# An antibody Fv against a bacterial NIPSNAP domain-containing protein

The target was a bacterial NIPSNAP domain-containing protein, or possibly one domain of it: MRQPAPFFLVRAAPRDAVREEFLRWVRTVHLRDVRRIPGIAAIRWGVTPGGTMLALYQFEDAETVRSALESPQAAYARGTWERWIPHLEEFQVELFAAVEVSPAELSSN

The starting binder was an antibody Fv: VH: QVQLVQSGAEVKKPGASVKVSCKASGYTFTERIMHWVRQAPGQGLEWMGYIYPKDGVTKYNEKFKGKATMTSDTSASTAYMELSSLRSDDTAVYYCARFGDHFISLGYWGQGTTVTVSS VL: DIVMTQSPSTLSASVGDRVTITCKASQSVVILLAWYQQKPGKAPKLLISDFFILQSGVPSRFSGSGSGTEFTLTISSLQPDDFATYFCQQSLNTPYTFGQGTKLEIK

Predicted complex (target, then binder):
């Protein structure tokens, strides 16, 4: 029986002065680095109207999360954030266990 | 090969100030954040703040805002932390520290500088 | 501020024992948690970086586990060199807070 796969949610709000450079780096460097991480099945991301980056990194399954996060590729991707840390007004990371909601449950409410 | 060498122990009277130095070698000084960590006698570790030498941006733990001032001299590859209006409860060991090469954990530490404030 | 709470504050154990130290965060820090060892008069030494990565030169008897708000440091077979104080630290958000420490003493 297959369990819902976890996902990783990243939220980062850069200072206005570096916003264009930061979002370019996200698009051209960071997300490319994340795609190289073994165990990442999908990436979805966008920018809020206020300029906050939001990204969802879907893991293949619960059993691969630790090995994915321990990989050399993940370590490299994390390290490239250091230059941005002083320029972020907000930075949040959360690991979620995915929960599926059936159409029947939604209709009963 | 990464080394962080701090200035020597200081004994100060209340009301004085002290400036602790941390000389870095073995890496490009401007490319890495320098953190400061405090440890009062018999106590745990407290993160005080950091400076990014590339552009001088600082971030302070609110507890130390107004007490600590962090600066750097890129030509000397040296970070500084100044403590003002010293009180007896500022007596502690002060460490500079840097993130590890590919992690956001403090992988490199100075040897510590003991600051003693006594009348 | 994210509060990091370690338990126990002091742990007495014998050489060869399996030892577990717990660190609890007041909110999720996911995997951005590190463990340090400190001996008297010395700077802390990073044992396990964020994402549970064992640092070079650290014996394999040390391991980290956990996620979200609760984390453990395990020493599988205690050696004489392991008697020290251990600290956890989160690096998700400033201030990058430490746990209060766990002193591991010889019994």
């Amino acid at each position: 029986m297959r369990q819902p796969a976890p996902f990783f949610l990243v939220r980062a709000a850069p200072r206005d002065a570096v916003r264009e450079e930061f979002l370019r780096w996200v698009r051209t460097v960071h997300l490319r680095d994340v795609r190289r991480i073994p165990g990442i099945a999908a990436i979805r991301w966008g920018v809020t109207p206020g300029g906050t980056m939001l990204a969802l990194y879907q893991f293949e399954d619960a059993e691969t999360v630790r090995s994915a996060l321990e990989s050399p590729q993940a370590a490299y991707a994390r390290g490239t954030w250091e230059r941005w840390i002083p320029h972020l007004e907000e930075f949040q990371v959360e690991l979620f266990a995915a929960v599926e909601v059936s159409p029947a449950e939604l209709s009963s409410n | 090969q990464v080394q962080l060498v701090q200035s020597g122990a200081e004994v100060k009277k209340p009301g004085a100030s002290v400036k602790v130095s941390c000389k870095a070698s073995g890496y490009t000084f401007t490319e890495r954040i320098m953190h400061w960590v405090r440890q009062a006698p018999g106590q745990g570790l407290e993160w005080m703040g950091y400076i990014y030498p590339k552009d001088g941006v600082t971030k302070y733990n609110e507890k130390f805002k107004g007490k600590a001032t962090m600066t750097s001299d890129t030509s000397a590859s040296t970070a500084y932390m100044e403590l003002s209006s010293l009180r007896s409860d500022d007596t502690a060991v002060y460490y500079c520290a840097r993130f590890g090469d590919h992690f956001i954990s403090l992988g490199y530490w100075g040897q510590g500088t003991t600051v003693t404030v006594s009348s | 501020d994210i509060v990091m709470t370690q338990s126990p504050s002091t742990l007495s154990a014998s050489v060869g024992d399996r030892v577990t130290i717990t660190c609890k965060a007041s909110q999720s820090v996911v995997i951005l948690l590190a463990w340090y060892q400190q001996k008297p008069g010395k700077a802390p030494k990073l044992l396990i970086s964020d994402f549970f990565i064992l640092q070079s030169g650290v014996p394999s008897r040390f391991s980290g586990s956990g996620s979200g708000t609760e984390f453990t440091l395990t020493i599988s077979s205690l050696q004489p060199d392991d008697f020290a104080t251990y600290f956890c630290q989160q690096s998700l958000n400033t201030p990058y807070t430490f746990g209060q420490g766990t002193k591991l003493e010889i019994k």

The site combined a helical stretch of the target from R66 to I85, the adjoining loop residues P86 and H87, and a hydrophobic strand surface formed by F8, F91, V93 and L95. The heavy chain (HC) gathered around E82, I85 and P86, while the light chain (LC) covered the strands and reached R66, L69 and R78.

Binder residues carry an HC or LC prefix here and target residues carry none, with numbering sequential along each chain. All structures and outcomes reflect how a predictive model saw the interface, and none was measured at the bench.

## CDR-L2 and CDR-H3 on the helical surface

The first variant combined HC F99Y in CDR-H3 with LC F51Y and LC F52Y in CDR-L2, and it ranked lower than the start. HC Y99 lay against E82 as the phenylalanine had, and LC Y52 kept R66 while adding E70. LC Y51 gave up packing against L69 and R78 for a hydrogen bond to E70. LC I31 and LC D50 closed in on R78, but contacts elsewhere with I85, L95 and R66 were lost. The hydroxyls may have cost more in packing than they returned, though no single mutation could be blamed.

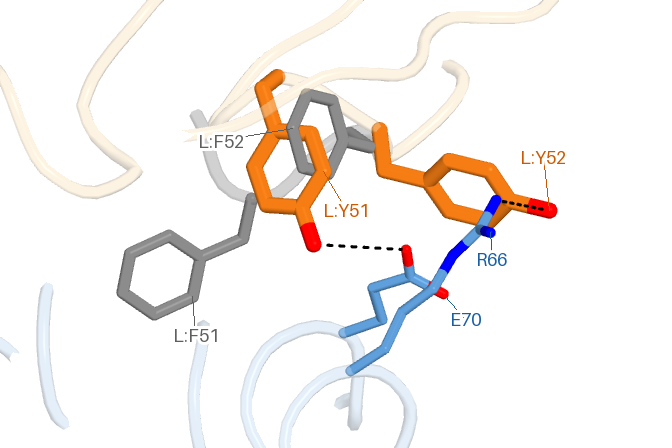
LC F51Y and LC F52Y near R66 and E70, with the old binder laid onto the new pose, old side chains in gray, new ones in orange and target residues in blue. Throughout, dashed lines are the polar contacts of just the one model drawn; only those that persist from model to model count as bonds in the text.

HC I104H, in CDR-H3, was favored by the calculation and became the running best. The isoleucine had only grazed R78 and I85. Histidine settled among R78, W81, E82 and I85 and hydrogen-bonded to R78, including its backbone. A flat ring with polar nitrogens apparently reached into this partly charged, partly hydrophobic patch better than the beta-branched isoleucine did.

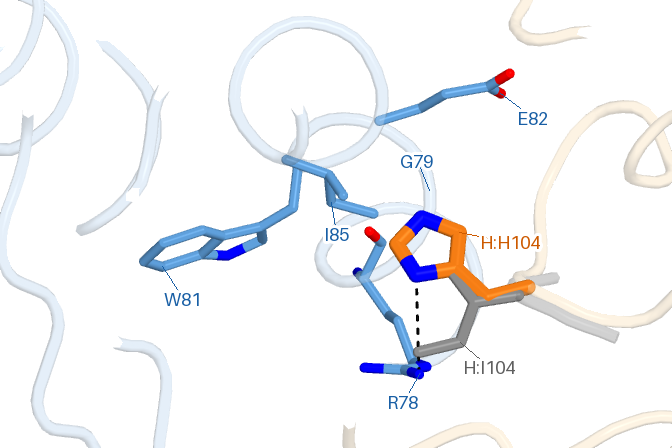
HC I104H with R78, G79, W81, E82 and I85.

## The strand surface and the surroundings of R78

LC V30F, in CDR-L1, ranked lower than the running best. The ring kept the valine's contacts with F8, V93 and L95 and added E94. Elsewhere, however, HC I33 lost I85, HC H104 lost a hydrogen bond to R78, and LC F51 lost L69. In this background, accommodating the larger side chain may have shifted the rest of the Fv.

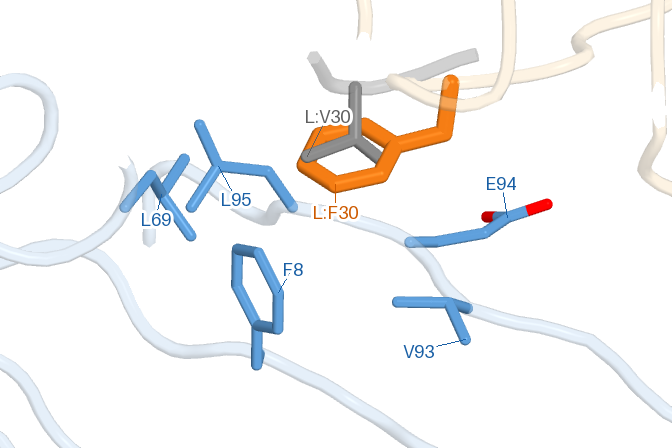
LC V30F with F8, L69, V93, E94 and L95.

With LC F51A the ranking was essentially unchanged, and the running best stayed as it was. The phenylalanine had rested on L69, A74 and R78, whereas alanine made no lasting contact. Hydrogen bonds from HC H104 to R78 and from the LC G64 backbone to R66 also went. LC D50 now leaned on R78 and LC F52 on L69, so the neighbors probably compensated for the missing ring.

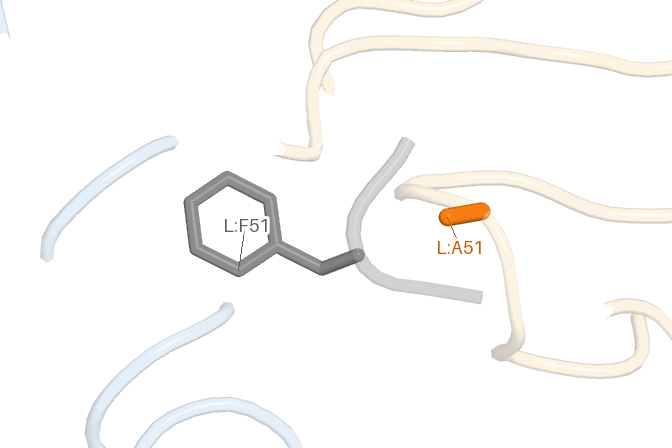
LC F51A, with the old binder laid onto the new pose and no target residue near enough to draw.

The next variant joined LC V30F and LC F51A to HC H104L. It ranked higher, and all three mutations were carried forward. HC L104 gave up the histidine's contacts with R78 and W81 but stayed against E82 and I85. LC F30 covered F8, V93 and L95, and LC A51 again sat clear of the target. Around it, LC I31 and LC D50 gained packing against R78, and LC F52 against L69.

Alone, LC V30F had been disfavored and LC F51A neutral. Leucine may have suited the helix better than histidine, or removing one light-chain ring may have let the Fv accommodate the other. HC H104L was never tried by itself, so the credit belonged to the combination.

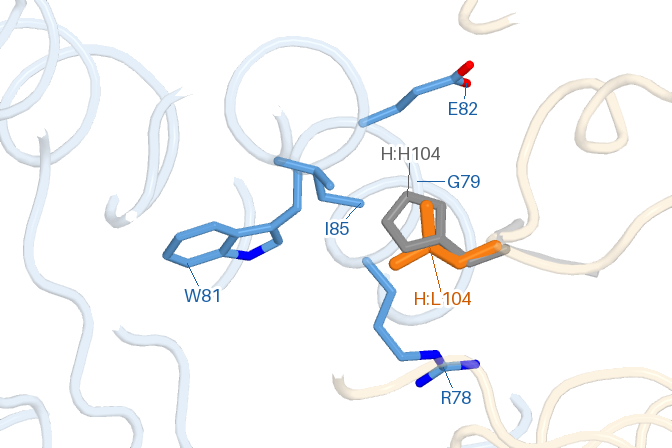
HC H104L with R78, G79, W81, E82 and I85.

## The patch from E82 to H87

The calculation strongly disfavored HC R32G together with HC I33V, both in CDR-H1. HC R32 had formed a salt bridge with E82, while HC I33 had made a backbone hydrogen bond to E82 and nestled against E82, I85 and P86. The variant could not be placed reliably on the target, leaving no new contacts to read. Loss of the charge, a shorter hydrophobic side chain and the flexibility of glycine could each have contributed.

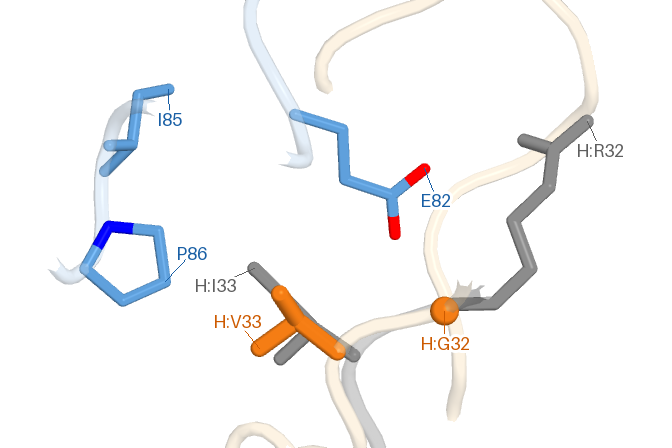
HC R32G and HC I33V with E82, I85 and P86.

HC L104A ranked far below the running best. Alanine no longer reached E82 or I85. HC I33 also lost I85, LC I31 lost R78 and LC L92 lost F91, although HC V57 picked up H87. Since this was a lone mutation, it suggested that a side chain large enough to meet the helix here helped seat both chains.

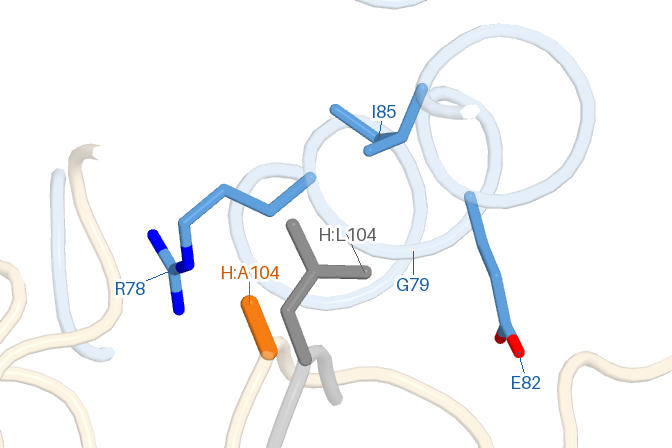
HC L104A with R78, G79, E82 and I85.

A variant carrying HC R32N, HC V57S and LC I31N was also heavily disfavored. The salt bridge from HC R32 to E82 became a hydrogen bond from asparagine. In CDR-H2, HC S57 only skimmed R15, P86 and H87, where valine had sat against P86, and LC N31 kept little of the isoleucine's hold on L69 and R78. CDR-L3 lost contacts with F91 and V93 as well. Small polar groups seemed poor replacements for charge and hydrophobic surface, but their separate costs remained unknown.

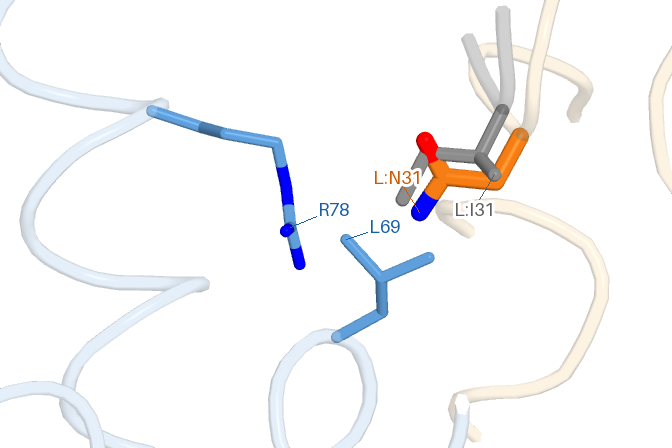
LC I31N with L69 and R78.

HC D55G, in CDR-H2, came out about level and was not kept. Glycine gave up the aspartate's hydrogen bond to H87, and HC H102 slipped off Y76. That bond was probably worth little, as is common at the edge of an interface, where water can satisfy both partners.

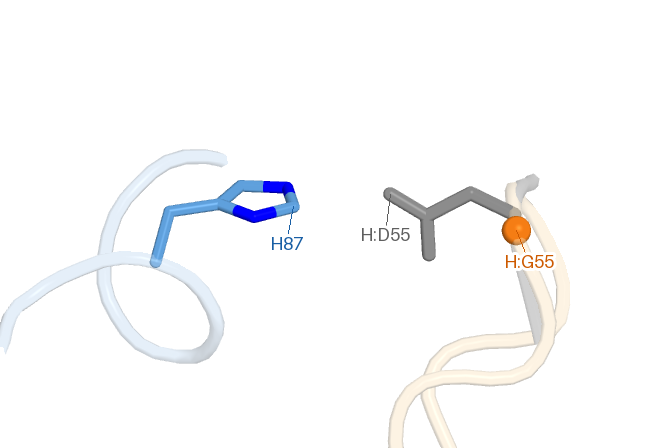
HC D55G with H87.

HC I33R sent the design far down the ranking. Where isoleucine had fitted against E82, I85 and P86, the arginine variant yielded no trustworthy arrangement of the complex. The nearby E82 might seem to invite a positive charge, but this position appeared to need a compact hydrophobic group facing I85 and P86.

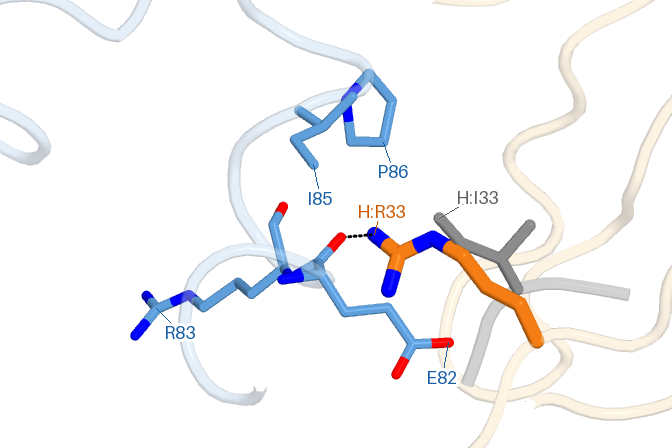
HC I33R with E82, R83, I85 and P86.

## The rim and center of the site

HC F103K in CDR-H3, paired with LC S28G in CDR-L1, was favored and gave the new running best. HC F103 had brushed A75 and G79, and lysine brushed only G79. LC S28 had been marginally in touch with V93 and E94, and glycine had no persistent partner. The contacts did not explain the gain. Replacing a little-used hydrophobic ring or freeing the loop backbone might have helped, but neither mutation was isolated.

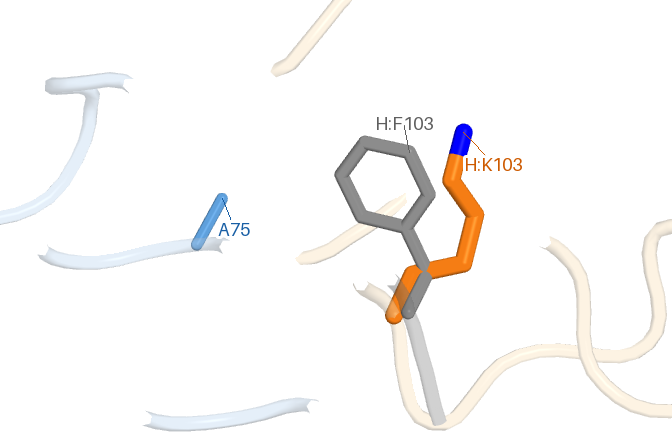
HC F103K with A75.

Combining HC I33Y with HC L104M ranked much lower. Both original side chains had lain against E82 and I85, with HC I33 also covering P86, and the model found no convincing placement once they were replaced. Tyrosine may have been too bulky, in keeping with the arginine result, although the more flexible methionine could have shared the blame.

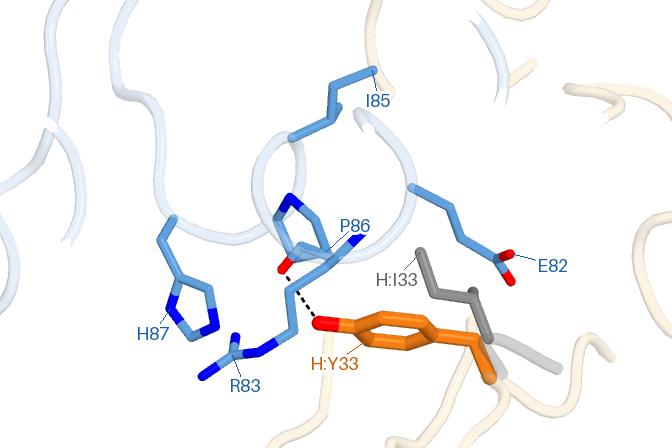
HC I33Y with E82, R83, I85, P86 and H87.

LC G28V with LC L92V was disfavored by the calculation. LC V28 made only a glancing approach to E94. In CDR-L3, LC L92 had spanned F91 and V93, whereas the shorter valine scarcely reached F91. Reduced coverage of the hydrophobic strands was a plausible cause, though a beta-branched residue in place of glycine could also have strained CDR-L1.

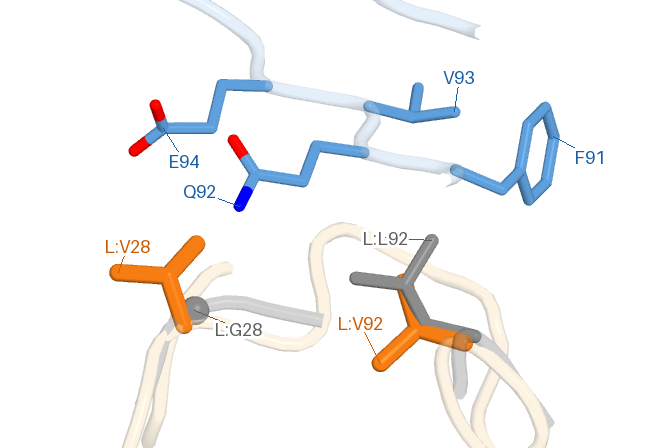
LC L92V and LC G28V with F91, Q92, V93 and E94.

HC K103R made no appreciable difference to the ranking, so lysine stayed. Both side chains merely skirted G79, and exchanging one long cation for another presumably mattered little where neither had a charged partner on the target.

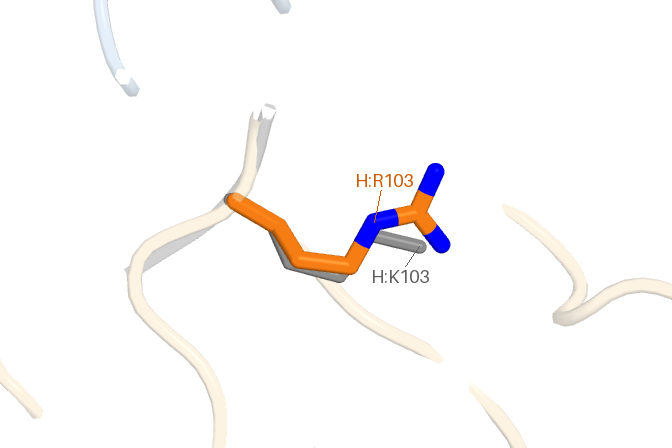
HC K103R, with no target residue close enough to be shown.

## Side chains facing P86, R78 and E82

The calculation was indifferent to HC Y52D, in CDR-H2, and the tyrosine was retained. Its ring had lain against R83 and P86, while aspartate kept only P86 and formed no salt bridge with R83. HC I33 and HC L104 lost I85, and HC D55 lost its hydrogen bond to H87. The contacts did not show why those losses were tolerated.

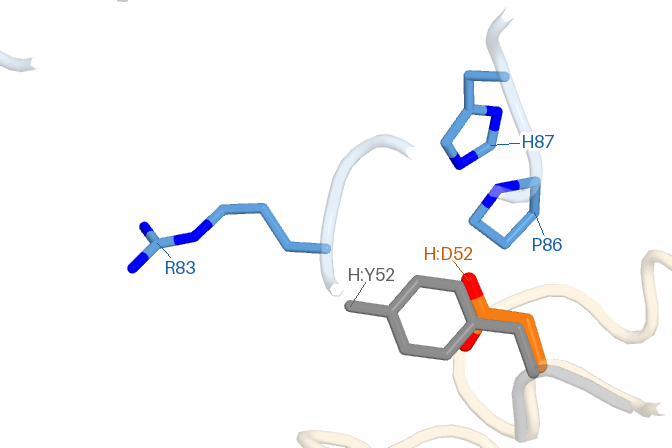
HC Y52D with R83, P86 and H87.

LC L32F, in CDR-L1, ranked alongside the running best without replacing it. Leucine had been at the fringe of R78 and F91, and phenylalanine made fuller contact with R78 and V93. The extra packing brought no evident gain in predicted binding.

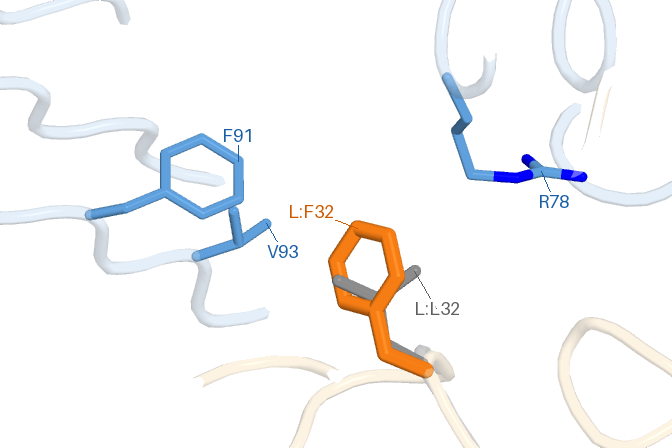
LC L32F with R78, F91 and V93.

HC R32K likewise left the ranking about where it was, and arginine remained. Lysine preserved the salt bridge with E82. Both variants that removed this charge had ranked far lower, albeit with other mutations present, so the charge probably mattered more than the particular group carrying it.

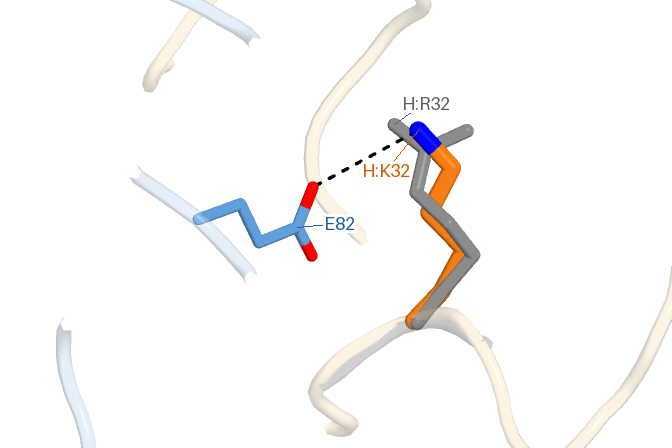
HC R32K with E82.

HC H102L in CDR-H3, together with LC D50Y in CDR-L2, ranked lower. The histidine had contacted A75 and Y76, and leucine instead met Y76 and G79. LC Y50 still lay against R78 but could not form the aspartate's salt bridge. HC L104 traded I85 for R78 and G79, and LC I53 lost E70. Breaking the ion pair was a reasonable explanation, though it could not be separated from the change in CDR-H3.

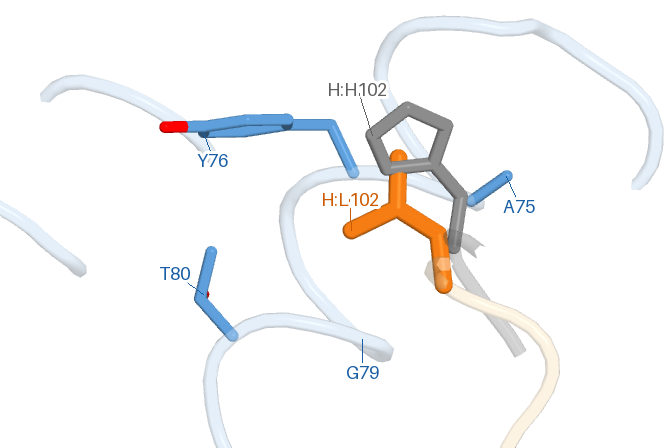
HC H102L with A75, Y76, G79 and T80.

## The whole interface

The best design overall carried HC F103K, HC I104L, LC S28G, LC V30F and LC F51A relative to the start. It ranked far higher than the start, and its interface was predicted with confidence.

Its sequence was: VH: QVQLVQSGAEVKKPGASVKVSCKASGYTFTERIMHWVRQAPGQGLEWMGYIYPKDGVTKYNEKFKGKATMTSDTSASTAYMELSSLRSDDTAVYYCARFGDHKLSLGYWGQGTTVTVSS VL: DIVMTQSPSTLSASVGDRVTITCKASQGVFILLAWYQQKPGKAPKLLISDAFILQSGVPSRFSGSGSGTEFTLTISSLQPDDFATYFCQQSLNTPYTFGQGTKLEIK

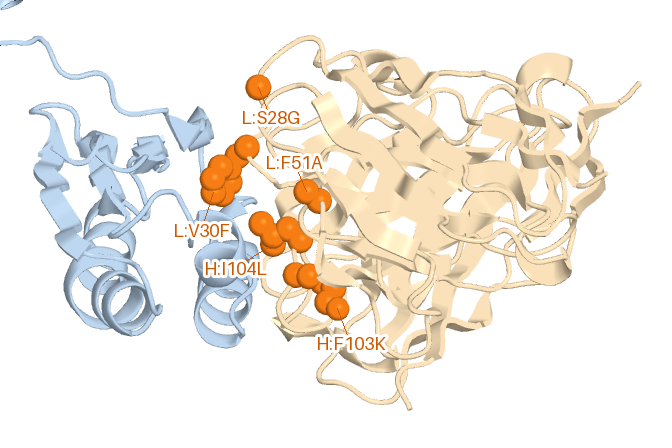
The whole final complex, with the target in pale blue, the binder in pale orange and side chains that differ from the start as orange spheres.

On the heavy chain, the predictions favored aliphatic side chains against the patch of E82, I85 and P86: isoleucine at HC 33 and, in the best combination, leucine at HC 104. Beside them they favored a positive charge at HC 32 to pair with E82, with arginine and lysine serving about equally.

On the light chain, the preferred designs kept an acidic LC D50 opposite R78 and hydrophobic side chains at LC 31, facing L69 and R78, and LC 92, facing F91 and V93. The evidence for these came from combined mutations. LC F30 over the strands was favored only in the company of LC A51 and HC L104. There was more latitude at HC 52, HC 55, LC 32 and LC 51, and HC 103 accepted either lysine or arginine.

The predictions argued most directly against arginine at HC 33 and alanine at HC 104. Less directly, they argued against a bulky ring at HC 33, giving up the salt bridges to E82 and R78, and making the hydrophobic contacts at HC 57, LC 31 and LC 92 smaller or more polar.